# Fitting an antibody Fv to a DUF4873 domain

A tryptophan in a loop, with a leucine beside it and charged residues on nearby strands, marked the site studied here. It belonged to the target, a DUF4873 domain-containing protein from Nocardiaceae. The binder was an antibody Fv with a heavy chain (HC) and a light chain (LC).

Target sequence: MTDFTDEHDEPTGYRGPAHVTVGQHPAVIVDVELSGNFEPISGRFVWRGRVRELTHALGGGVDVSAGTELAVATPDGSGVARVSGTDLWGSHMVDGVTRPPFPMRDDLENTDGLL

Starting design: VH: QVQLQESGPGLVAPSQSLSITCTVSGFSSIFEYVNWVRQPPGKGLEWLGMIRTDGKTVYNSALKSRLSISKDNSKSQVFLKMNSLHTDDTARYYCARSETDGFEYWGQGTTVTVSS VL: DIVLTQSPASLSASVGETVTITCRASGNINGYSAWYQQKQGKSPQLLVYYLGNLFDGVPSRFSGSGSGTQYSLKINSLQPDDFGSYYCQHYYSTATFGGGTKLEIK

Predicted structure:
């Protein structure tokens, strides 16, 4: 698993295993790649990412289509995201709904209440 | 170390079919996505399609009717077949592997010339 | 299908200069973009993926940026080894490459 680079202005996010829950189904452990940034138009911190191999982890019969909400728990916290579609690899792309399941940088704390 | 090597016919006549084999070694077992990309002489890159770990395929919509991608996991090989060849299909054909994002590992490519 | 329009098609620059190559998508690709470098006679090499992340071993003078439909690759302080062709790509639901930018030494 490739970590975020240790460069100037490192992105806020999380890459690694997470417990993902869809509706009433038991949580599954899958890899996620989550990041956030300030969105100038809304003036808010927004987060998004992708959830790898979720259909495989859930098995058949679980609907994970656009609009489905996922509860995502990482070692750093929990949050809810909504599926926006699938990428080329079949991973579920997601947009954050609640506060992110990862800590925001100290430089962003002035906008913390709005995210 | 991940390595990919393409093996193809070199010269093929128009209207015939093209078959290229990509041999892949050094796999990470879970996230194996193999893509085909071609590049006509002096021109840009054109993505042809991908085969996912579970065997499902995605194709370039403009070429979909002529393409078939398959694999043989026991031999660590991925196959590209293209039917009804035209001289415009002359190109260097690459296989490329993706594990997380982008196409991280590329073969050296094999040149296919479609000519009488 | 999402189409990528890459500009400029060719660019001449000197060692030490800073250049920017742009890529416009016909629809929102949500940061699912990549940039490749290809030297003459060689296979393409991944430089940047998703939200401007540098691939392993890529020097920090390369940077990717963008959102929505507009994406850029910036190369600071050009080195002799940087001359070649550059391609943007999206991988939102299928994959499409931009038309390429040939970066030549002035």

Residues were numbered sequentially along each chain, not by an antibody convention. All structures and changes in binding were computed, and none was measured. Each variant was made from the best design so far, called the template, and compared with it.

## LC Gly52Asn

Asparagine replaced LC Gly52 in CDR-L2. The starting design could not be placed reliably on the target, so none of its residues had known contacts. The variant ranked about level with the template and was not kept. The asparagine made no consistent contact with the target, which may explain the lack of effect.

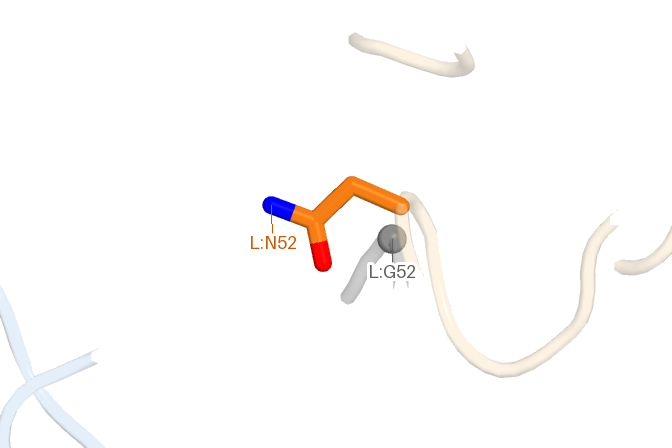
LC Gly52Asn is shown with the old residue in gray and the new one in orange, while target residues, blue in other close-ups, are too distant to appear. These views use one predicted model apiece and draw its polar contacts as dashes; the text counts only contacts that most of the models share.

## LC Tyr91Arg

In CDR-L3, LC Tyr91, whose partners were unknown, became arginine. Predicted affinity decreased. The replacement traded an aromatic ring for a flexible, positively charged side chain, but no dependable structure showed which change mattered.

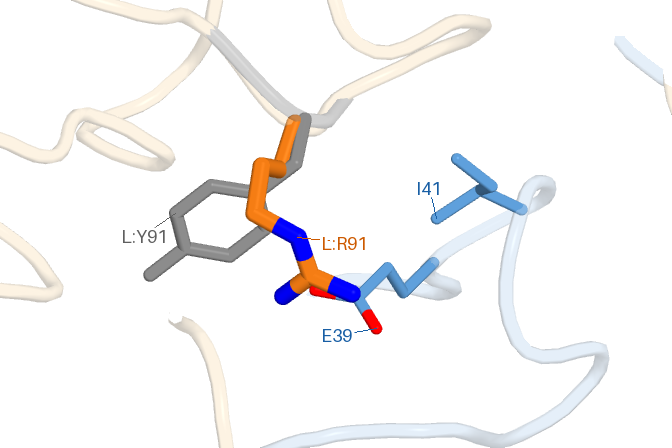
LC Tyr91Arg is drawn with target Glu39 and Ile41, with the old binder laid onto the new pose.

## HC Ser98Glu

HC Ser98, a small CDR-H3 residue with no established contacts, became glutamate. This variant scored below the template. Its placement remained uncertain, so the added length and negative charge were only possible causes.

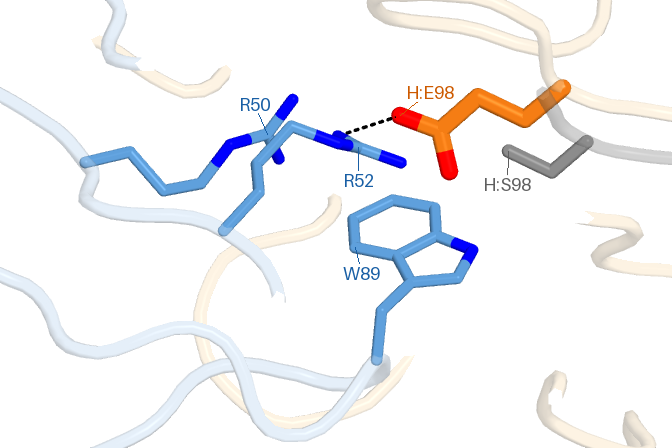
HC Ser98Glu appears with target Arg50, Arg52 and Trp89.

## HC Ser98Tyr

The same serine was replaced by tyrosine, which carries its hydroxyl on a large ring. The result was a predicted loss. No contacts could be assigned, though a loss with an uncharged residue hinted that size mattered.

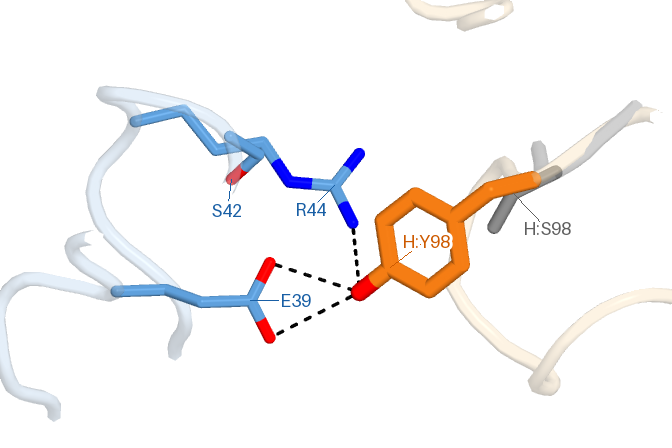
HC Ser98Tyr is shown with target Glu39, Ser42 and Arg44, with the old binder overlaid on the new pose.

## HC Ser98Phe

Phenylalanine gave HC position 98 a ring without the hydroxyl. The variant ranked lower than the template, and its binding geometry was unresolved. Together, the losses with glutamate, tyrosine and phenylalanine suggested limited room here.

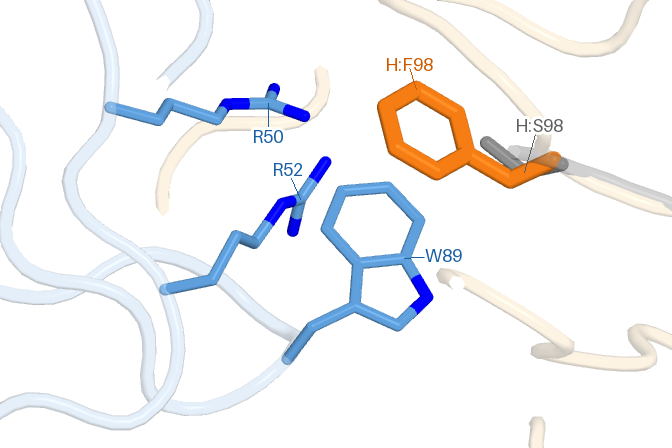
HC Ser98Phe is drawn with target Arg50, Arg52 and Trp89, with the old binder superposed on the new pose.

## HC Phe103Ser

Serine replaced HC Phe103, another CDR-H3 residue with undetermined contacts. This was predicted to be harmful. Removing the ring may have cost hydrophobic packing, although the modelled complex was too uncertain to show where.

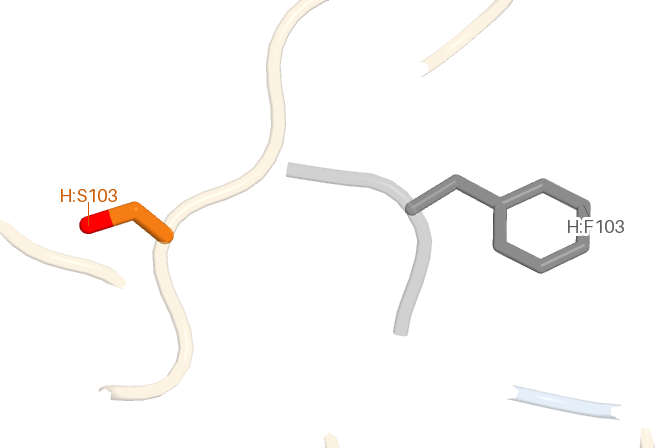
HC Phe103Ser is shown with the old binder laid onto the new pose and no target residue near enough to draw.

## LC Ser93Gln

LC Ser93 in CDR-L3, also without known partners, became the longer but still polar glutamine. Predicted affinity was essentially unchanged, and the serine stayed. No trustworthy contacts emerged to explain this tolerance.

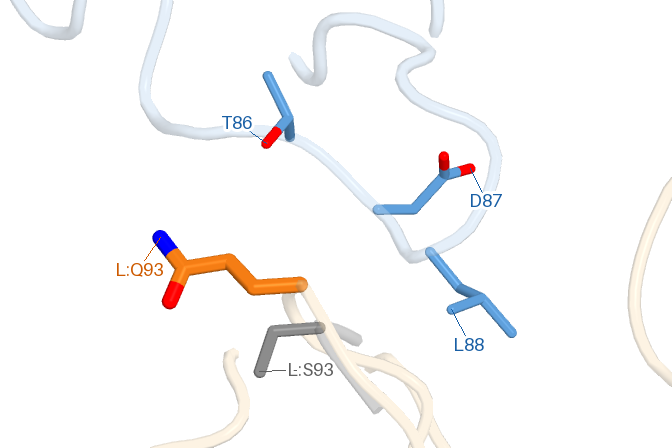
LC Ser93Gln appears with target Thr86, Asp87 and Leu88.

## HC Arg52Ile

In CDR-H2, isoleucine replaced HC Arg52, whose contacts were undefined. The variant scored below the template. It found no clear orientation on the target, but losing the reach and hydrogen-bond donors of arginine was a plausible cause.

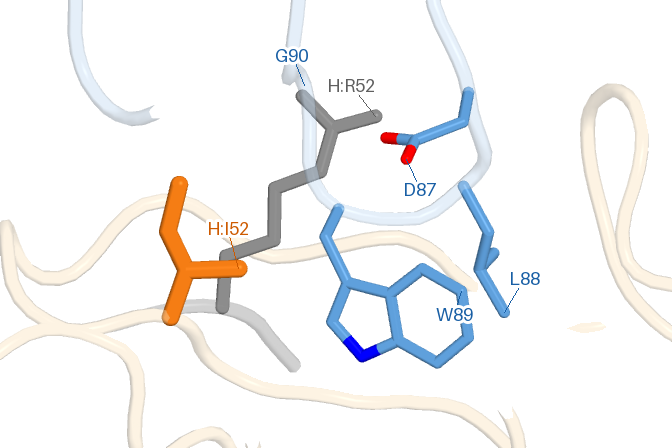
HC Arg52Ile is drawn with target Asp87, Leu88, Trp89 and Gly90.

## LC Ala95Ile

LC Ala95 in CDR-L3, with no assigned contacts, was enlarged to isoleucine. A predicted loss followed. The branched side chain may have crowded its neighbours, though no reliable structure confirmed this.

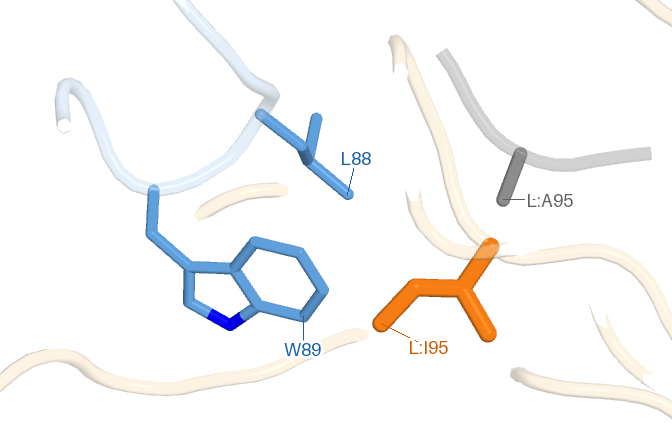
LC Ala95Ile is shown with target Leu88 and Trp89.

## HC Arg52Asn

HC Arg52, still without defined partners, was changed to asparagine. Predicted affinity decreased, and the complex stayed ambiguous. Since neither a polar nor a hydrophobic substitute matched arginine, its length or charge probably mattered.

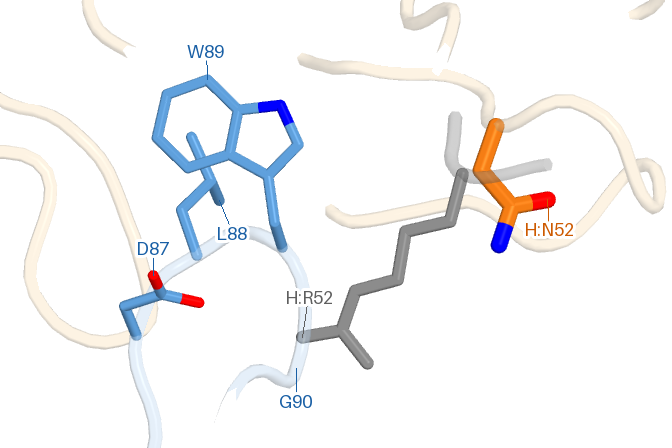
HC Arg52Asn appears with target Asp87, Leu88, Trp89 and Gly90.

## HC Asp101Tyr

Tyrosine replaced HC Asp101 in CDR-H3, whose interactions were unknown. The replacement was predicted to be harmless but offered no clear gain, and it was not kept. Without a settled geometry, contacts could not explain why exchanging a charge for a ring mattered so little.

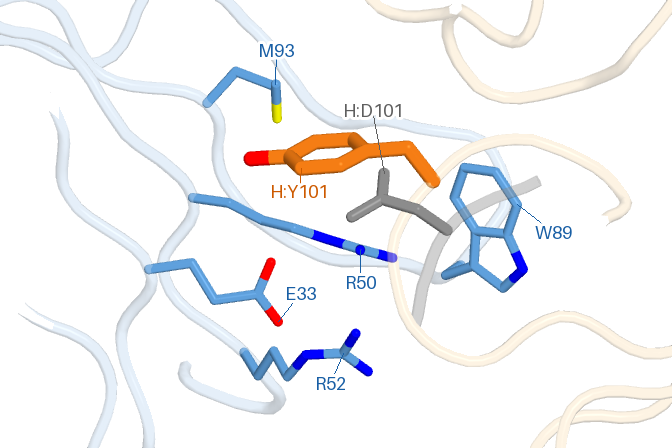
HC Asp101Tyr is drawn with target Glu33, Arg50, Arg52, Trp89 and Met93.

## HC Met50Phe

HC Met50 in CDR-H2, likewise lacking known contacts, became phenylalanine. The variant ranked lower. Its placement was doubtful, but a rigid ring may have fitted less easily than flexible methionine.

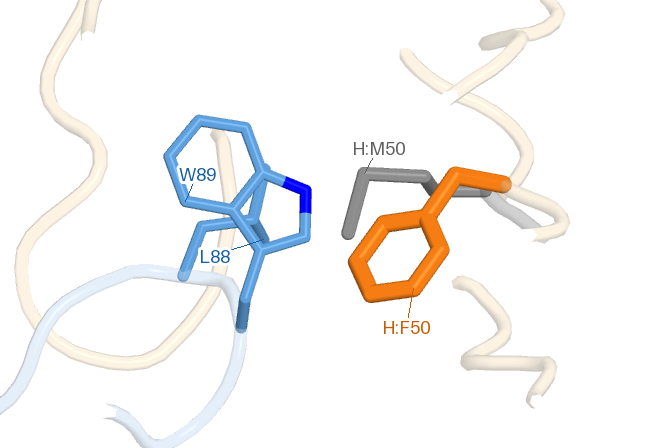
HC Met50Phe is shown with target Leu88 and Trp89, with the old binder overlaid on the new pose.

## HC Ser98Thr

Threonine replaced HC Ser98, adding a methyl group to a residue that had no established partners. This was predicted to be helpful, and the variant became the new template.

The binder could now be placed on the target, with HC Thr98 resting against target Trp89. Threonine probably supplied some extra packing surface for the indole ring while fitting a space too small for glutamate, tyrosine or phenylalanine.

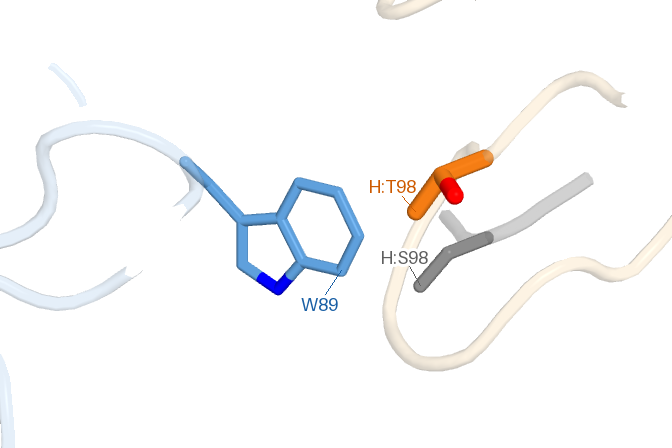
HC Ser98Thr appears with target Trp89.

## HC Val58Trp

HC Val58 in CDR-H2, which lay against target Leu88 in the template, became tryptophan. Predicted affinity decreased sharply, so valine stayed. The variant no longer had a well-defined position on the target. A compact valine apparently suited the space beside the leucine, whereas an indole may have pushed the surfaces apart.

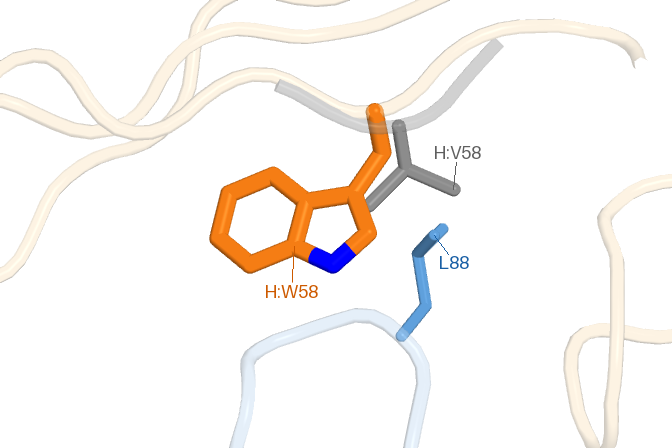
HC Val58Trp is drawn with target Leu88, with the variant laid onto the earlier design's pose.

## LC Tyr32Trp

Tryptophan replaced LC Tyr32 in CDR-L1. The tyrosine had touched target Arg50, Asp87 and Met93 and formed a hydrogen bond to that aspartate. The variant scored far below the template and was dropped. Its contacts could not be read with confidence, but the larger ring system may have been too bulky for this patch.

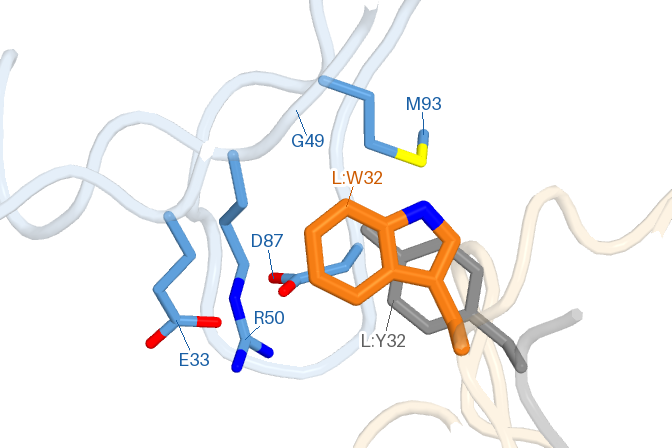
LC Tyr32Trp is shown with target Glu33, Gly49, Arg50, Asp87 and Met93.

## HC Arg52Gly

In the template, HC Arg52 formed a hydrogen bond to the backbone of target Leu88 and leaned on target Trp89. Glycine removed that side chain entirely. The predicted loss was large, and arginine was retained.

No dependable binding geometry remained. The template's contacts offered a likely reason that also fitted isoleucine and asparagine: none of these substitutes could reach as far as arginine to donate a hydrogen bond to the target backbone.

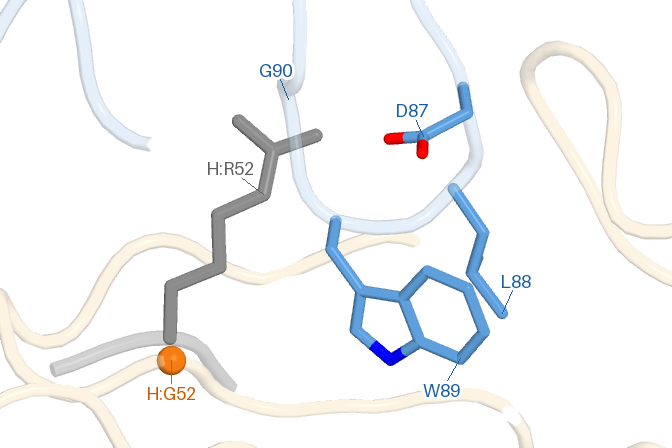
HC Arg52Gly appears with target Asp87, Leu88, Trp89 and Gly90.

## LC Tyr32Leu

LC Tyr32, with its packing against target Arg50, Asp87 and Met93 and its hydrogen bond to Asp87, became leucine. Predicted affinity increased greatly, and this variant became the template.

LC Leu32 still touched target Asp87 and Met93 but gave up the hydrogen bond and the contact with target Arg50. Elsewhere, HC Phe103 gained packing against target Leu88, as did LC Tyr50 against target Glu33 and Met93. HC Asp101 lost a salt bridge to target Arg52 and a hydrogen bond to target Trp89.

The smaller side chain probably let the Fv settle into better packing, which outweighed the lost polar interactions. That reading also fitted the large predicted loss with the bulkier tryptophan.

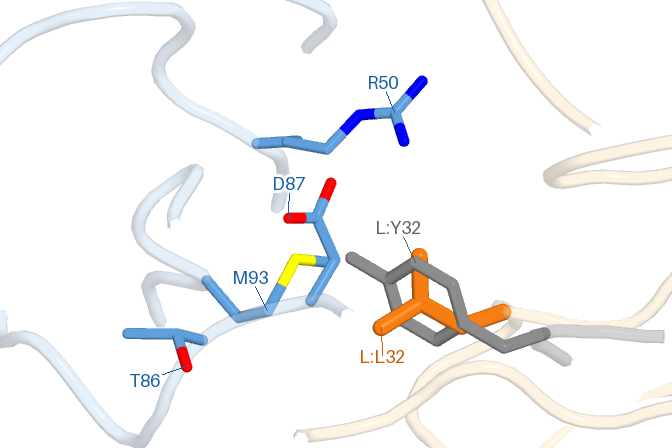
LC Tyr32Leu is drawn with target Arg50, Thr86, Asp87 and Met93.

## HC Ser98Thr + LC Tyr32Leu

The best design overall carried HC Ser98Thr + LC Tyr32Leu. It ranked far higher than the starting design, and its interface was predicted with confidence.

Final design: VH: QVQLQESGPGLVAPSQSLSITCTVSGFSSIFEYVNWVRQPPGKGLEWLGMIRTDGKTVYNSALKSRLSISKDNSKSQVFLKMNSLHTDDTARYYCARTETDGFEYWGQGTTVTVSS VL: DIVLTQSPASLSASVGETVTITCRASGNINGLSAWYQQKQGKSPQLLVYYLGNLFDGVPSRFSGSGSGTQYSLKINSLQPDDFGSYYCQHYYSTATFGGGTKLEIK

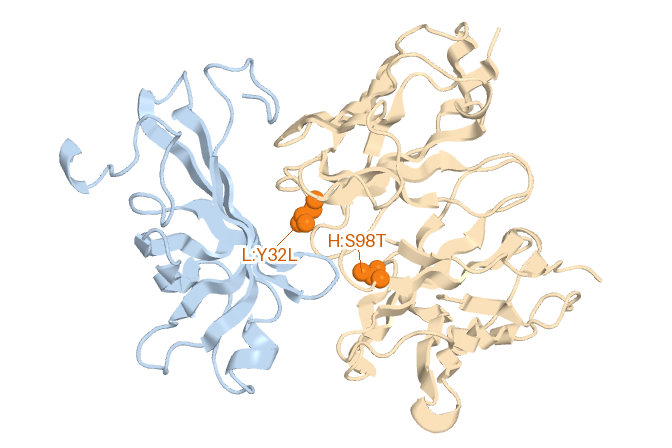
The whole final complex is shown with the target in pale blue, the binder in pale orange and the side chains changed from the start as orange spheres.

## What this target wanted from a binder

The predictions favored a close hydrophobic fit around target Leu88 and Trp89. HC Met50, HC Phe103 and LC Tyr91 touched both residues, HC Trp47 and HC Val58 met the leucine, and HC Tyr33 and HC Thr98 met the tryptophan. Among the side chains compared, the preferred ones were threonine at HC 98, compact valine at HC 58, flexible methionine at HC 50, and aromatic rings at HC 103 and LC 91. Beside target Asp87 and Met93, LC 32 did best with a medium-sized aliphatic residue.

Hydrogen bonds to the target backbone accompanied this packing. HC Arg52 and the backbone of LC Tyr91 bonded to target Leu88, LC Tyr92 to target Ser84, and the backbone of LC Ser93 to target Thr86. Arginine at HC 52 ranked higher than every alternative tried. HC Asp101 formed a salt bridge with target Arg50 but also sat near the like charge of target Glu33, so the value of its charge was less clear.

The predictions argued against large side chains at HC 98, tryptophan at HC 58 or LC 32, phenylalanine at HC 50 and isoleucine at LC 95. They also disfavored shortening HC Arg52 or removing the rings of HC Phe103 and LC Tyr91. Overall, they favored side chains sized to fit around the target's leucine and tryptophan loop, even at the cost of some polar contacts.